A minibinder for bacterial single-stranded DNA-binding protein

A tryptophan on a beta strand was the landmark of this site, with nonpolar side chains and several arginines nearby. It belonged to our target, the bacterial single-stranded DNA-binding protein. All the structures and binding effects described here were computed, and none was measured.

Target sequence: MLNKAMLIGRLGAAPEIRYTQSGIPVATFQIATNERWTNKDGGKEERTEWHRIVVWNQLAEICEKHLNKGKLVYIEGPIRTREYQDKEGNTKRITEVVARNMQMLDRAGDGRKEEVPPPAEDDIPF

Starting binder, 74 residues: GLSIEELLELAEELLREAEENGDEEVYARAYRVYKRLLERVEEEGGDVSEYKEFSNRFYDVAYDLYYRRHRRRQ

Computed backbone of the complex, before any changes:
């Protein structure tokens, strides 16, 4: 069986880093990927997808230290889906990529700004 | 101190124990031993990328332990 996502995209905001009670680092961020095509009428269309990225251990600290809004990255790792409960006790589902590999693809200082903010992820516990 | 081989054996043992018992503190200890292992490999001029599959194991166990198994603890 195979479970691997490979994504190239830009961060919507700087990573958030947190530490578990036992001191294990975890960082989260979202990256945007864009698709463009020509429709049946010859018009050009574009779609943006947002992908939630979770990074554990030393790689989390590397991401927090080096990544910021607009950075272009390569992300590779399995897709995982989990449930959590929001503040009202409702069960929610979240799909994320657990990064095993991250590579920065921008030249130093060559970041771009996103015009569309990432989806809000309030109430997601770590 | 411990040799590279001893650090690897200890990290593997602790990680297996953490996974089997769902024990977050044992996981944190396994991770600290693993970091020590990588430091020693670099100090001796070795290639830390040789431990990539072991690193992937740590990521998998962390995800399951902190997100999946954590919900069942009292």

The binder's second helix met target I24 and N57, while its third covered the tryptophan, W56, and reached target R80 and R100. Each mutant was compared with the parent sequence, meaning the best design up to that point.

We begin with H70P, at a loop histidine near the binder's end that had no lasting contact with the target. The mutant ranked higher and became the parent sequence. Proline made no lasting contact either, and binder A28 left target I24. The contacts did not explain the gain, though proline may have stiffened the loop.

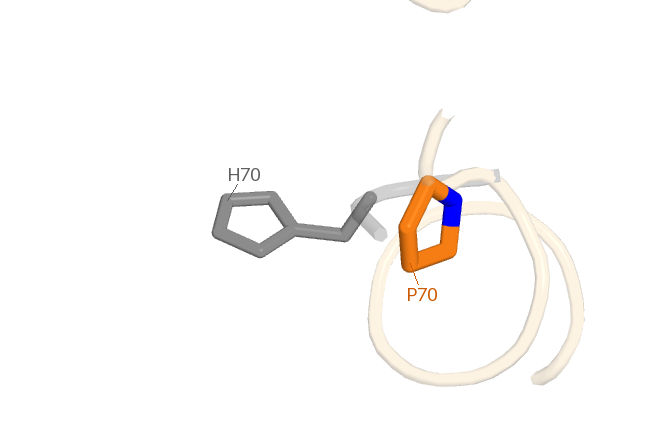
H70P, with no target residue near enough to draw; close-ups show the old side chain gray, the new one orange and target residues blue. Each close-up shows one of several predicted models, with close polar atoms joined by dashes; some don't hold up in repeat predictions, and the text doesn't count them.

Next door, R71P replaced an arginine that also stayed clear of the target. The ranking hardly moved, and R71 was kept. This proline likewise found no partner, although binder A28 returned to target I24.

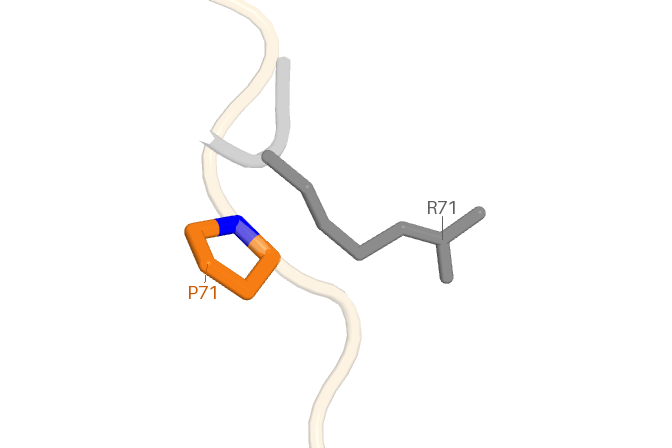
R71P, with the old binder overlaid on the new pose and no target residue in range.

In the third helix, N56V changed a binder asparagine that rested against target R100. This mutant ranked lower. Valine still touched R100, and binder Y59 gained target N57, but binder Y66 lost its hydrogen bond to target S22 and its contact with I24. The branched side chain may have shifted how the helix sat.

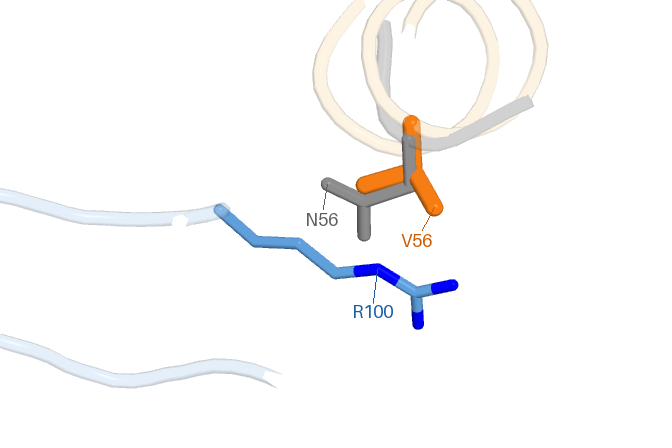
The binder swap N56V beside target R100.

Y63E removed a tyrosine that lay against target R80, E96 and V98 and hydrogen-bonded to E96. It ranked far lower. Glutamate kept V98 and formed salt bridges with R80 and R100, but binder D60 lost its own bridge to R80, among other shifts. The new charge pairs apparently could not replace the ring's packing and hydrogen bond.

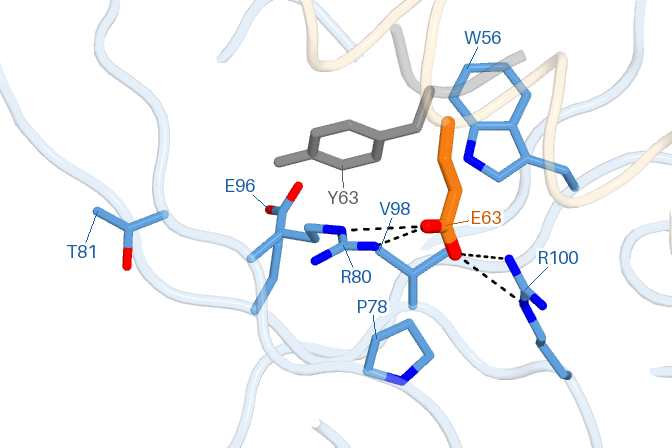
Y63E among target R80, E96, V98 and R100.

Over in the second helix, E24D shortened a glutamate that only grazed target S22. The result ranked below the parent sequence. A backbone hydrogen bond to S22 appeared, while binder A28 moved from target S22 to I24, an exchange that gave no clear reason for the decline.

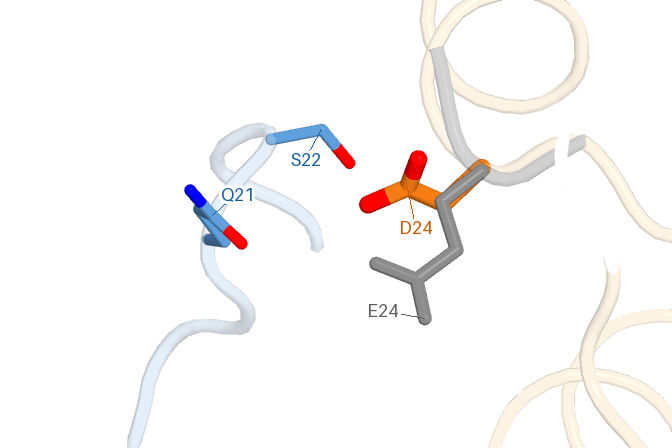
E24D near target Q21 and S22.

Y31F took the hydroxyl from a tyrosine that touched target I24 and N57 and hydrogen-bonded to the backbone of Q58. The mutant ranked lower. Phenylalanine contacted target I24, P25, N57 and Q58, but the hydrogen bond was gone, as was one from binder R68 to the target's T81 backbone. The hydroxyl was probably worth more than the added packing.

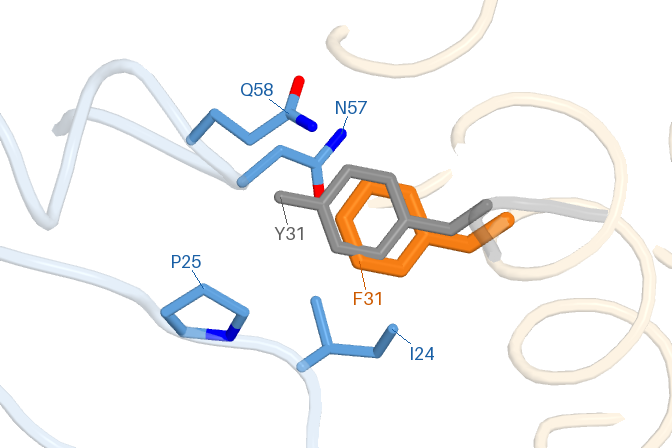
Y31F with target I24, P25, N57 and Q58.

A helical turn away, Y27L replaced a tyrosine that leaned on target I24 and hydrogen-bonded to N57. This swap ranked far lower, and the binder could not be placed on the target with confidence. Leucine's shorter reach and lack of a hydroxyl were plausible causes, though no reliable contacts were available to check.

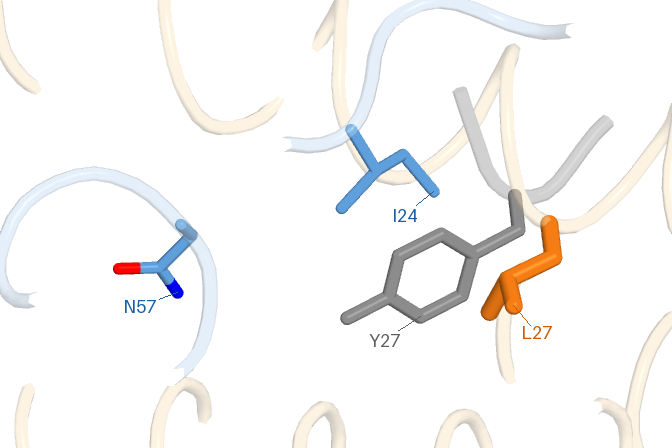
Y27L with target I24 and N57.

D60L put leucine in place of a third-helix aspartate that formed salt bridges with target R80 and R100. The ranking fell steeply. Leucine touched target P78 but could pair with neither arginine, suggesting that this positive patch needed a negative partner here.

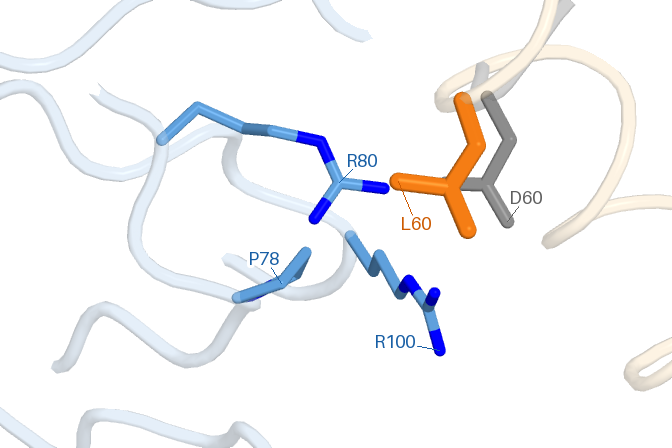
D60L with target P78, R80 and R100.

Back in the second helix, Y31A removed the whole ring that met target I24, N57 and the Q58 backbone. This mutant ranked far lower. Alanine only brushed I24, although binder Y67 picked up target V54. Since phenylalanine had cost less, both the ring and its hydroxyl seemed to contribute.

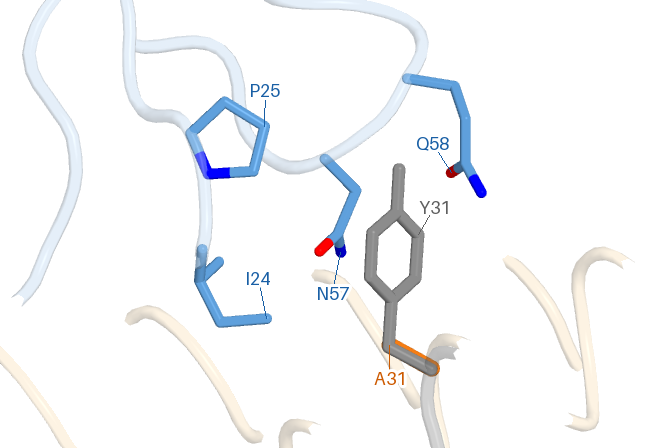
Y31A with target I24, P25, N57 and Q58.

Y67F altered a third-helix tyrosine nestled against target W56, R82 and F126. It ranked higher and joined H70P in the parent sequence. Phenylalanine retained those partners and added target V54. Without the hydroxyl, the ring probably settled more easily into this largely nonpolar spot.

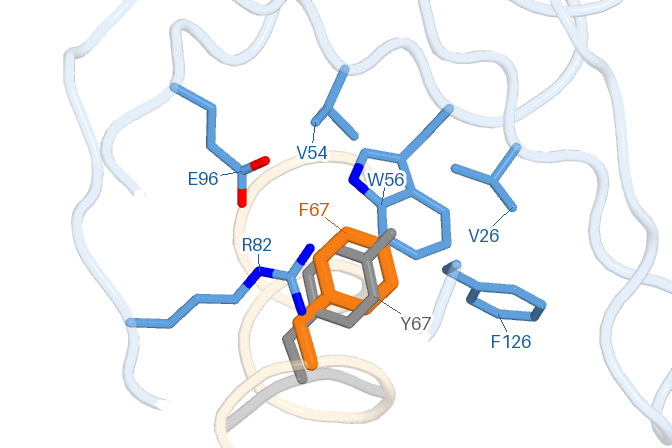
Y67F among target V54, W56, R82 and F126.

Its neighbor Y66 lay on target T20, I24 and W56 and hydrogen-bonded to S22, and Y66K made it a lysine. The mutant ranked far below the new parent sequence. Lysine touched only target W56 and F126, while binder A28 lost target S22 and binder F67 lost target V54. A flexible, charged chain was likely a poor cover for the surface under the ring.

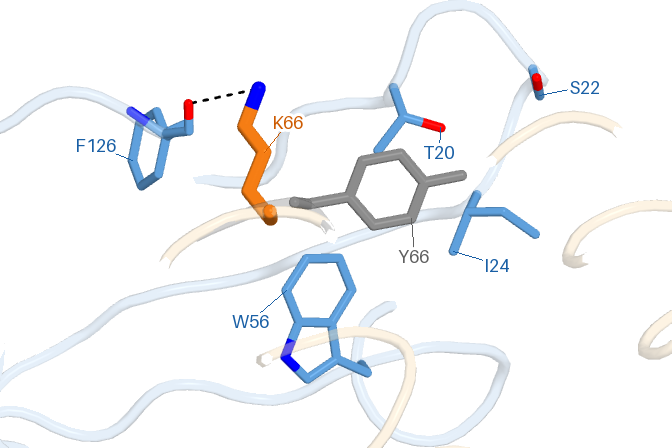
Y66K with target T20, S22, I24, W56 and F126.

A62E placed glutamate where a small third-helix alanine sat against target W56. It ranked far lower, with no trustworthy model of the bound state. Presumably there was too little room beside the tryptophan for a larger, charged group.

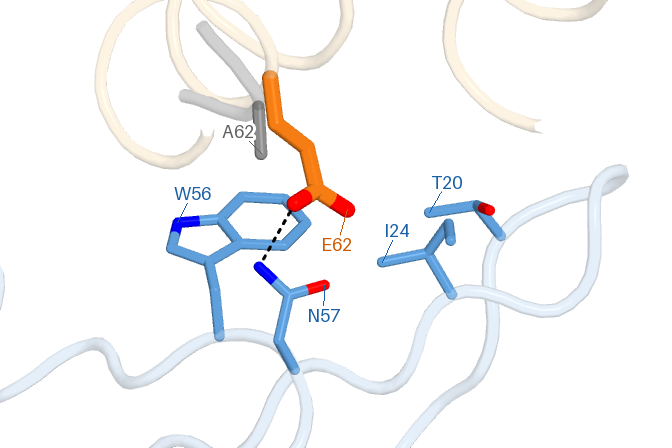
A62E with target T20, I24, W56 and N57.

F67I exchanged the phenylalanine touching target V54, W56, R82 and F126 for isoleucine. The design dropped far down the ranking. Isoleucine kept all those partners except V54, and binder D64 lost its salt bridge to target R80. Tyrosine had also missed V54, so the flat aromatic shape probably mattered beyond that contact.

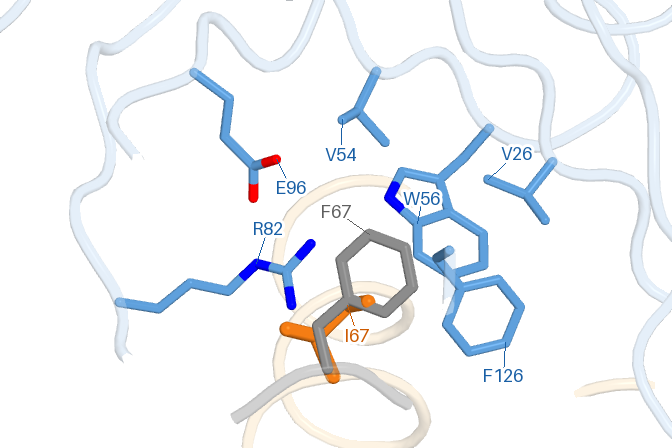
F67I among target V54, W56, R82 and F126.

R40K changed a second-helix arginine that had no persistent target partner. The mutant ranked about level with the parent sequence and was not carried forward. Lysine preserved the charge and also stayed off the target.

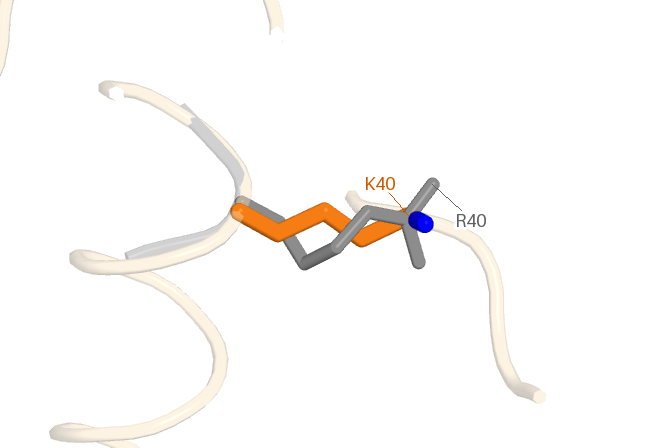
R40K, with no target residue near enough to draw.

Y66F trimmed the hydroxyl from the tyrosine that covered target T20, I24 and W56 and hydrogen-bonded to S22. The ranking was essentially unchanged, so tyrosine stayed. Phenylalanine kept the packing without the hydrogen bond, and binder Y63 gained target R82. Set beside Y66K, this suggested that the ring mattered most here.

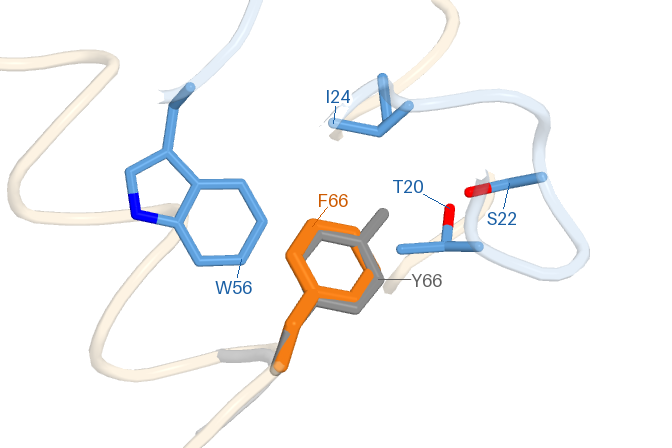
Y66F with target T20, S22, I24 and W56.

V33A shrank a second-helix valine that made no regular contact with the target. It ranked much the same, and the parent sequence stood. Alanine also lay outside the interface, where the smaller side chain was apparently tolerated.

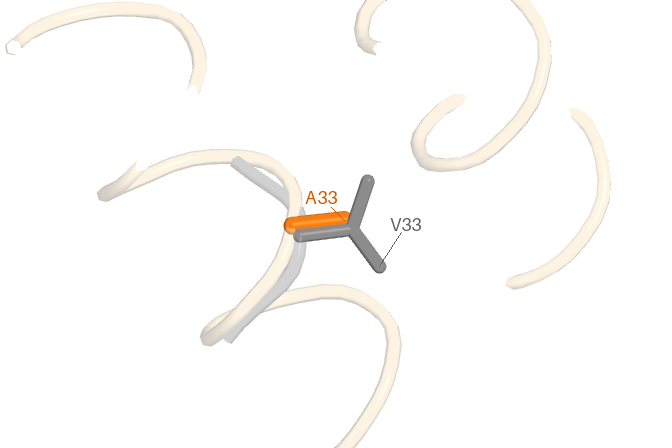
V33A, with no target residue within drawing range.

The best design overall was therefore H70P/Y67F, which ranked far higher than the start and had a confidently predicted interface.

Final sequence: GLSIEELLELAEELLREAEENGDEEVYARAYRVYKRLLERVEEEGGDVSEYKEFSNRFYDVAYDLYFRRPRRRQ

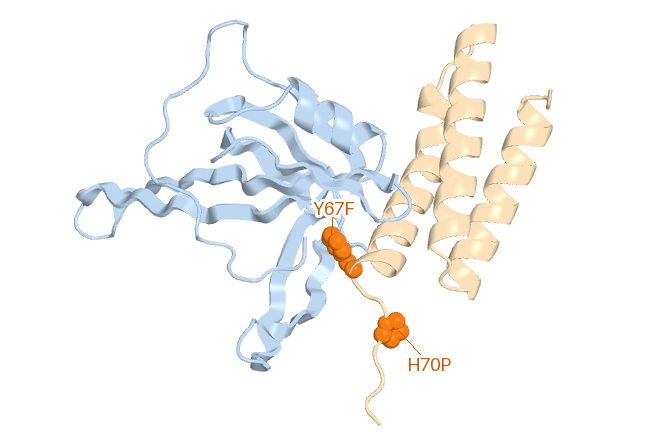
The final complex, with the target pale blue, the binder pale orange and the side chains changed by H70P/Y67F as orange spheres.

So what did this target want from a binder? Around target W56, the predictions favored a small alanine at binder position 62 and aromatic rings at 66 and 67: either tyrosine or phenylalanine at 66, and preferably phenylalanine at 67. They favored tyrosines that both packed and hydrogen-bonded at binder 27 and 31, facing target I24 and N57, and at 63, facing target R80, E96 and V98. Aspartate at binder 60 suited target R80 and R100, and binder D64, which was never varied, also paired with R80. Off the interface, proline helped at binder 70 but made little difference at 71.

The swaps to avoid, for predicted binding, were those that removed an interface ring, crowded the tryptophan with a charged side chain, or made binder D60 nonpolar. Smaller penalties came with the binder swaps Y31F, N56V and E24D.